# Substitutions in a nanobody against ClpS

Target, the ATP-dependent Clp protease adapter ClpS from the Rhizobium/Agrobacterium group: MANQVGLKQQTATKPKVERPKLYKVLLHNDDYTPREFVVLVLKVVFRMGEEASQKVMITAHRMGSCVVVVCPKDVAETKVTEAMDLAKDAEFPLMFTAEPEE

Starting nanobody and first parent, numbered sequentially along the chain: QVQLQESGGGLVQAGGSLRLSCTYSGQTEGIVRSGWFRQAPGKERETVATIDIFTGKTQYADAVKGRFTISRDNAKDTVYLEMNSLKPEDTAVYYCASRLLSLSSRGQYNWGQGTQVTVSS

The predicted pose of the binder on its target:
């Protein structure tokens, strides 16, 4: 008897992606990176003002981490790479990560 | 854009002392490391001393250890080189340089114009 199951899978077509999935960029606390350097990275990579950068740095210190920005995956990964490359150049163990918002 | 201005060079007798100053101006917020370099006639430019702006950690060339001290005053955007027990072989043009935290020019130093130090015997 004819097998019809395999043919049905070829007709399933999804619409184009309607919007990008969003990612959180997180700053993680550590005991070695100077606080002034953390603030500088937030300003340079994330274009944050002085007051906002200080608040993010303090929150990460108190809570262990802080969300810096929510953005599409490619942007989040680029920002994490840029921030961690600057930290490596300055020889600090500063860590950022990107994870799905949902 | 960061501008660097050296001062304090001059003529001094062997065994004497000088203090060089380097003042930054312009967009100084991103300076992460500063240093002093020197170039004697016919020689390549060499590192004399460096200082990390945030931690104060210093490094010195072997030839100047125990005689030279690099220090910083972040409030004045100034780095100093205190040179003691000067020798004729310390004669050179001394350059201040700073490295900015920048995505586009990572690792590059910005240089001052230099100040002459001449140590007579």
């Amino acid at each position: 008897m004819a097998n019809q199951v395999g043919l049905k899978q070829q007709t399933a077509t999804k619409p184009k992606v309607e919007r990008p999935k969003l990612y959180k960029v997180l700053l993680h606390n550590d005991d070695y990176t100077p606080r002034e350097f953390v603030v500088l990275v937030l300003k340079v990579v994330f274009r944050m003002g002085e007051e906002a950068s200080q608040k993010v740095m303090i929150t990460a210190h108190r809570m262990g981490s802080c969300v810096v920005v929510v953005c599409p995956k490619d942007v989040a990964e680029t920002k994490v790479t840029e921030a961690m490359d600057l930290a490596k150049d300055a020889e600090f163990p500063l860590m950022f990560t990107a994870e799905p918002e949902e | 854009q960061v501008q660097l201005q050296e001062s304090g060079g001059g003529l001094v007798q062997a065994g004497g002392s000088l203090r060089l100053s380097c003042t930054y101006s312009g967009q100084t917020e991103g300076i992460v490391r500063s240093g002093w370099f020197r170039q004697a006639p016919g020689k390549e430019r060499e590192t004399v001393a460096t200082i990390d702006i945030f931690t104060g950690k210093t490094q010195y060339a072997d030839a100047v250890k125990g005689r030279f001290t690099i220090s910083r005053d972040n409030a004045k955007d100034t780095v100093y080189l205190e040179m003691n027990s000067l020798k004729p072989e310390d004669t050179a043009v001394y350059y201040c340089a700073s490295r900015l935290l920048s995505l586009s020019s990572r690792g590059q130093y910005n240089w001052g114009q230099g100040t002459q130090v001449t140590v007579s015997s």

All structures and binding outcomes here were computed, not measured.

## L101A, L103I and Y109W

This mutant was predicted to associate less readily than the parent, and it had no reliable pose. In the parent's CDR3, Leu101 lay against target Phe37, Leu40 and Leu86, Leu103 met target Glu82 and Leu86, and Tyr109 made no consistent contact. Alanine may have left a hydrophobic patch uncovered, but the three effects could not be separated.

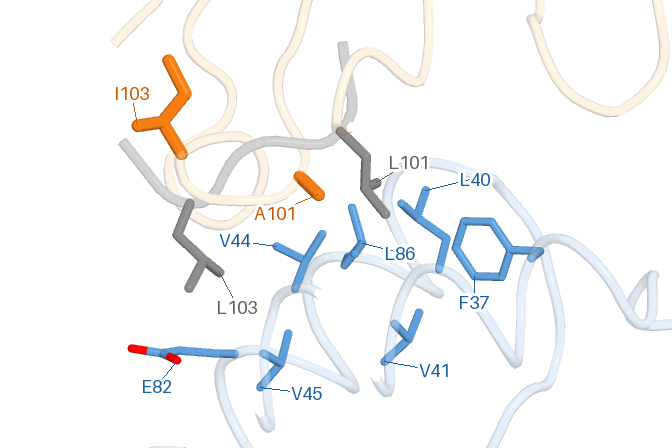
L101A and L103I near target Phe37, Leu40, Glu82 and Leu86, with old side chains gray, new ones orange and target residues blue. In every panel, a dashed line is a polar contact in that particular model; the text follows the consensus of the predictions, so the two can differ.

## Y109W

Built from the same parent, Y109W alone was modelled as a far stronger binder and became the new parent. Neither aromatic residue touched the target consistently. Binder Arg106 gained packing against target Asp85, suggesting an indirect effect on CDR3, though the contacts did not explain so large a gain.

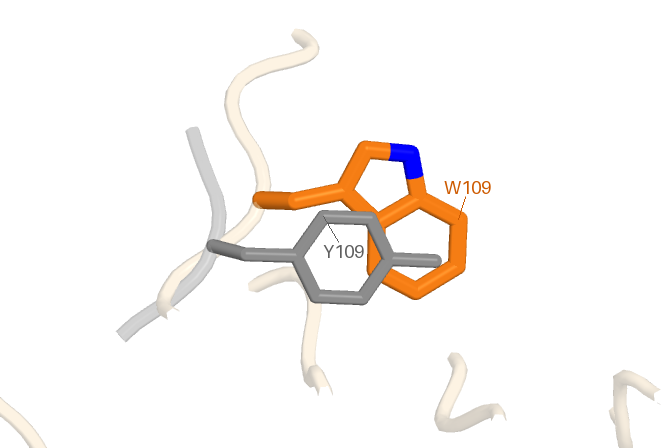
Y109W, with no target residue near enough to draw.

## L101V

For L101V, expected binding was far weaker than the parent's. Leucine had reached target Phe37, Leu40, Val41 and Leu86, whereas valine met only Val44 and Leu86. Binder Arg106 also lost its packing against target Leu86 and its salt bridge to target Asp89, which paired with binder Arg99 instead. The shorter, beta-branched side chain probably fitted the patch poorly and shifted the loop.

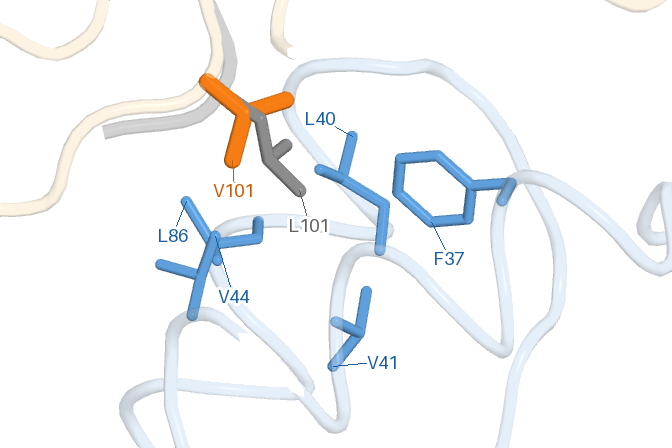
L101V beside target Phe37, Leu40, Val41, Val44 and Leu86.

## G30K, F54V and R106N

Here the substitutions sharply lowered predicted binding and left the pose uncertain. In the parent, CDR1 Gly30 grazed target Leu40, CDR2 Phe54 rested on target Pro34, Glu36, Phe37 and Leu40, and CDR3 Arg106 formed salt bridges with target Asp85 and Asp89. Losing either the ring or the arginine's charge could have contributed.

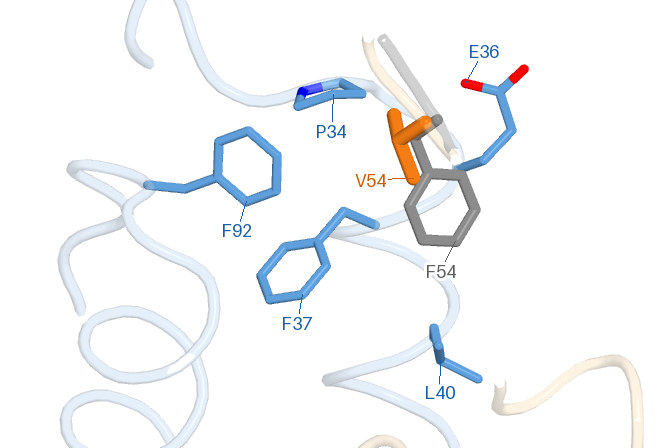
F54V laid onto the parent's pose, near target Pro34, Glu36, Phe37, Leu40 and Phe92.

## D52M

D52M was predicted to bind more loosely than the parent. In CDR2, Asp52 had only brushed target Phe92, while methionine packed against target Ala90. That added contact left the decline unexplained.

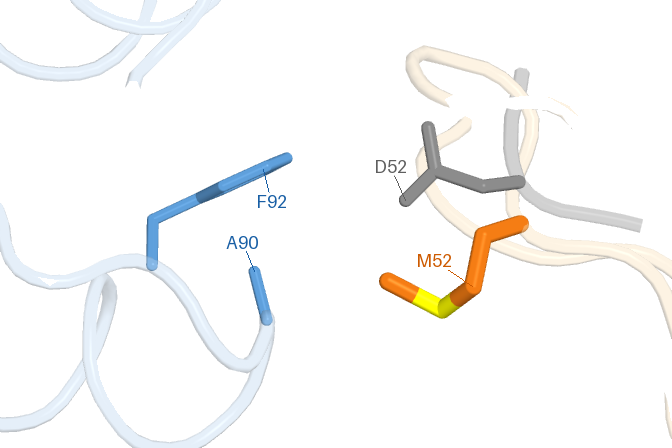
D52M beside target Ala90 and Phe92.

## G30I, F54W and L101Y

With these substitutions, modelled binding appeared greatly diminished, and no dependable pose emerged. All three enlarged binder residues near target Leu40, and Phe54 and Leu101 had also shared target Phe37. Crowding against this helix was plausible, though no single substitution could be blamed.

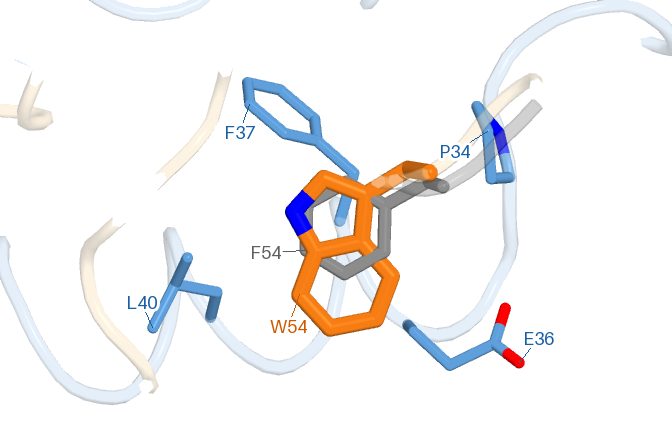
F54W laid onto the parent's pose, near target Pro34, Glu36, Phe37 and Leu40.

## L103I

The L103I mutant was predicted to associate about as readily as the parent, which was retained. Isoleucine kept the contact with target Glu82 and traded target Leu86 for Val45. Exchanging one hydrophobic neighbour for another apparently made little difference.

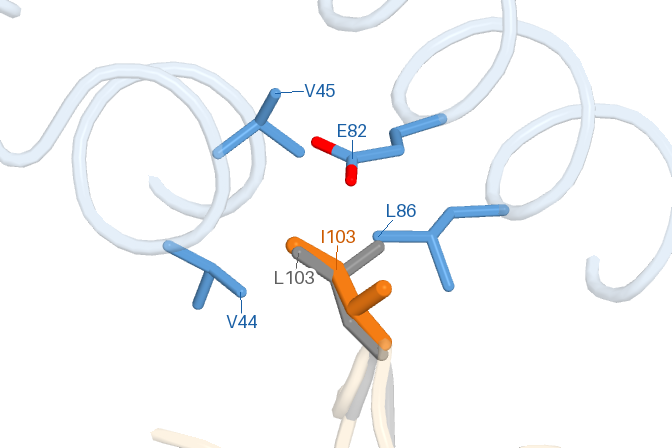
L103I among target Val44, Val45, Glu82 and Leu86.

## L101R

Built from the parent, L101R was modelled as a far weaker binder and could not be placed reliably. Leucine's partners, target Phe37, Leu40, Val41 and Leu86, were all nonpolar, so they probably offered nothing to offset the cost of burying a charge.

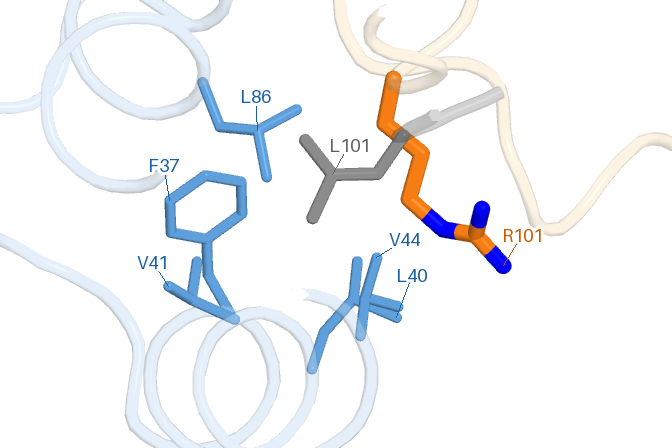
L101R beside target Phe37, Leu40, Val41, Val44 and Leu86.

## L101W

For L101W, expected binding was far weaker than the parent's, with no trustworthy pose. Hydrophobicity alone seemed insufficient: the rigid indole was probably too bulky for the space that leucine occupied against the target's helices.

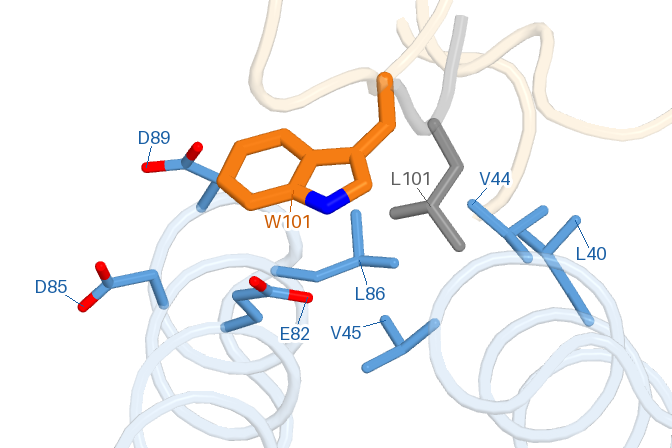
L101W near target Leu40, Val44, Val45, Glu82, Asp85, Leu86 and Asp89.

## G30Q, S102D and L103V

Here the substitutions raised predicted binding, and all three joined Y109W in the parent. Gln30 packed against target Val44, where glycine had only grazed target Leu40. In CDR3, Asp102 stayed at the margin, as serine had, while Val103 kept target Glu82 but did not pack against Leu86 in this model. Binder Leu101 also gained target Val44. Better coverage of that valine may have helped, but no substitution was tested alone.

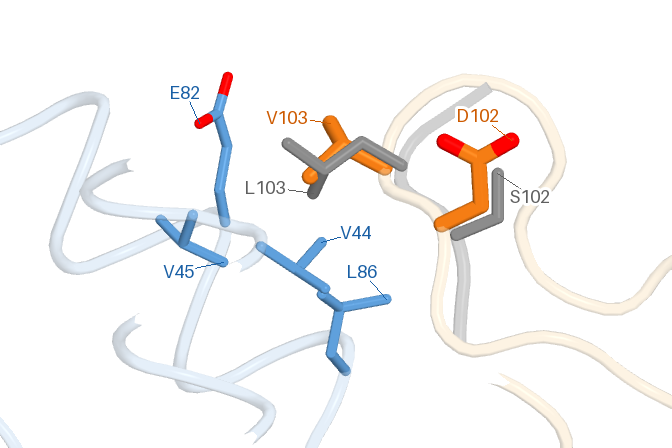
L103V and S102D near target Val44, Val45, Glu82 and Leu86.

## V32Y

V32Y was predicted to bind more tightly than the parent and was carried forward. In CDR1, valine had touched target Phe37, whereas tyrosine lay against target Asp89 and Ala90 at the end of a helix. The ring's longer reach apparently outweighed two possible costs: binder Leu101 lost target Val44, and binder Asp52 came near the similarly charged target Glu91.

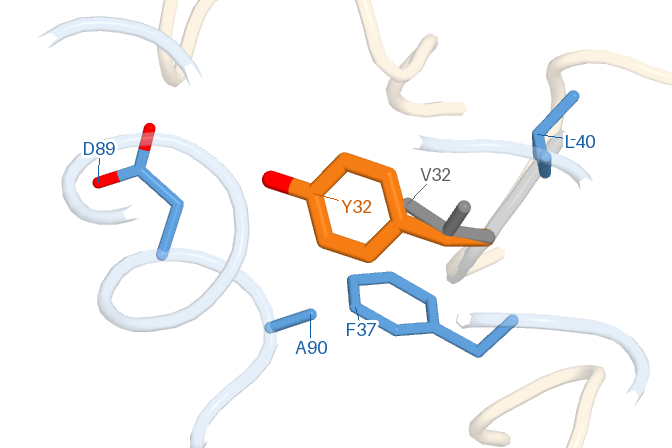
V32Y among target Phe37, Leu40, Asp89 and Ala90.

## Y32R

With Y32R, modelled binding appeared greatly diminished, and the pose became uncertain. Arginine might have seemed a natural partner for target Asp89, but the result suggested that tyrosine's flat packing against Asp89 and Ala90 mattered more than an opposite charge.

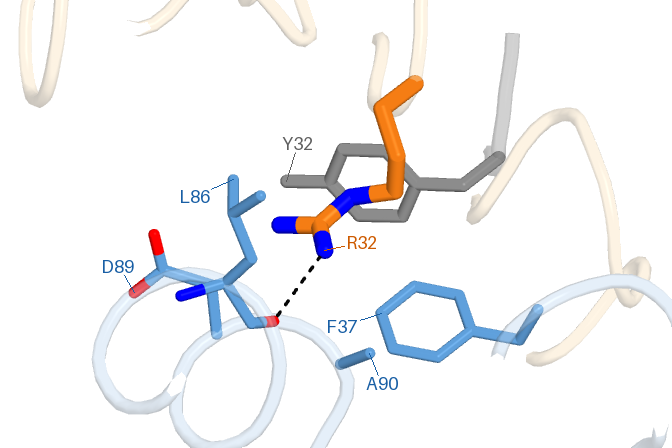
Y32R near target Phe37, Leu86, Asp89 and Ala90.

## L101G

The L101G mutant was predicted to associate less readily than the parent. Glycine only skimmed target Leu40, Val44 and Leu86, giving up leucine's packing. Binder Gln30 lost target Val44, and binder Val103 lost the contact with target Leu86 that it made in this parent. Binder Tyr32, however, gained target Phe37 and Leu86 and a hydrogen bond to Asp89. This may have cushioned the loss relative to L101V, whose parent lacked that tyrosine.

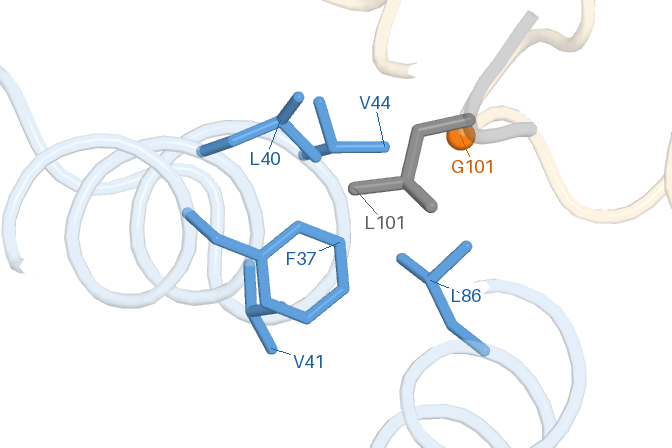
L101G beside target Phe37, Leu40, Val41, Val44 and Leu86.

## R106Q

Built from the parent, R106Q was modelled as a far weaker binder. Glutamine still packed against target Asp85, Leu86 and Asp89, and it formed hydrogen bonds to Asp89 and the Asp85 backbone. Both salt bridges disappeared, however, suggesting that neutral hydrogen bonds could not replace a positive charge at this acidic pair.

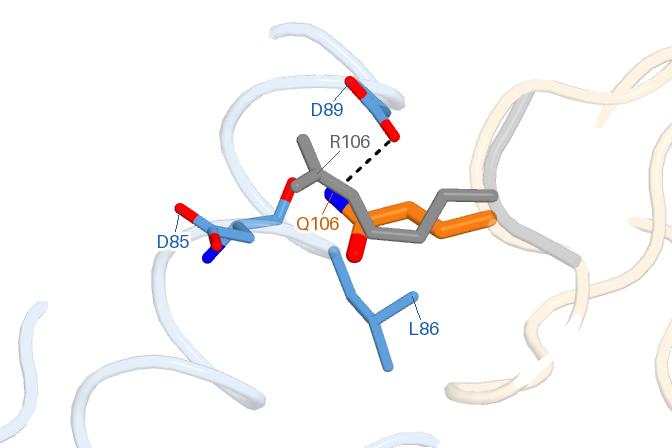
R106Q beside target Asp85, Leu86 and Asp89.

## F54L, V103N and G107R

For this mutant, expected binding was far weaker than the parent's, and no reliable pose was found. F54L removed the ring that had covered target Pro34, Glu36, Phe37 and Leu40. V103N put a polar group where valine had met target Glu82 and Leu86, and G107R added bulk where CDR3 glycine had grazed target Asp89. Any of these could have contributed.

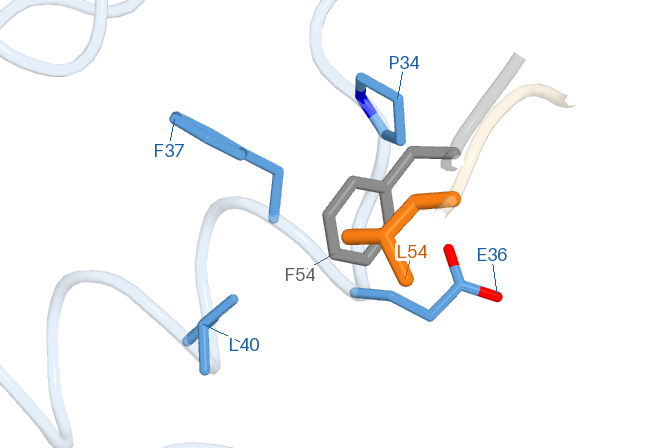
F54L near target Pro34, Glu36, Phe37 and Leu40.

## E29K

Here E29K kept predicted binding about steady, and the parent was retained. In CDR1, Glu29 had formed a salt bridge with target Lys43, while lysine merely brushed target Leu40. The bridge apparently contributed little, as is common for ion pairs exposed to water.

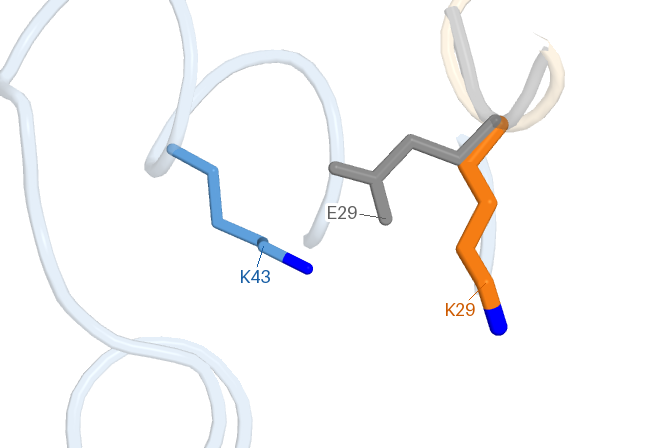
E29K with target Lys43.

## Final design: G30Q, V32Y, S102D, L103V and Y109W

The best design, predicted to bind far better than the start, had this sequence: QVQLQESGGGLVQAGGSLRLSCTYSGQTEQIYRSGWFRQAPGKERETVATIDIFTGKTQYADAVKGRFTISRDNAKDTVYLEMNSLKPEDTAVYYCASRLLDVSSRGQWNWGQGTQVTVSS

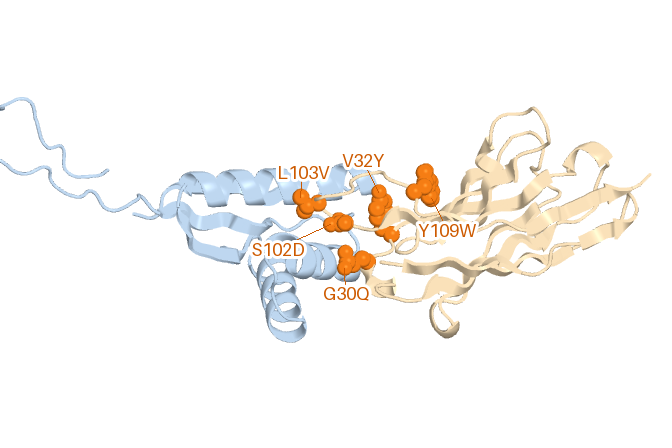
The final complex, with the target pale blue, the binder pale orange and side chains that differ from the start as orange spheres.

## What the predictions favored

The predictions favored hydrophobic packing against the target's helices, combined with a well-placed positive charge. Binder position 101 suited leucine, facing target Phe37, Leu40, Val41 and Leu86. Position 106 called for arginine's charge at target Asp85 and Asp89, and position 32 for tyrosine's ring against target Asp89 and Ala90. Binder Trp109 was strongly favored despite making no consistent contact.

Binder Phe54, covering target Pro34, Glu36, Phe37 and Leu40, looked worth keeping, although it was only replaced alongside other substitutions. Binder Gln30, Asp102 and Val103 were favored as a set, while position 103 accepted several aliphatic residues and position 29 tolerated charge reversal. The salt bridge from binder Arg33 to target Glu91 and the packing of binder Thr55 against target Phe92 went untested.

In the binder, the predictions argued against smaller, bulkier or positively charged residues at 101, losing the charge at 106, arginine at 32 and methionine at 52.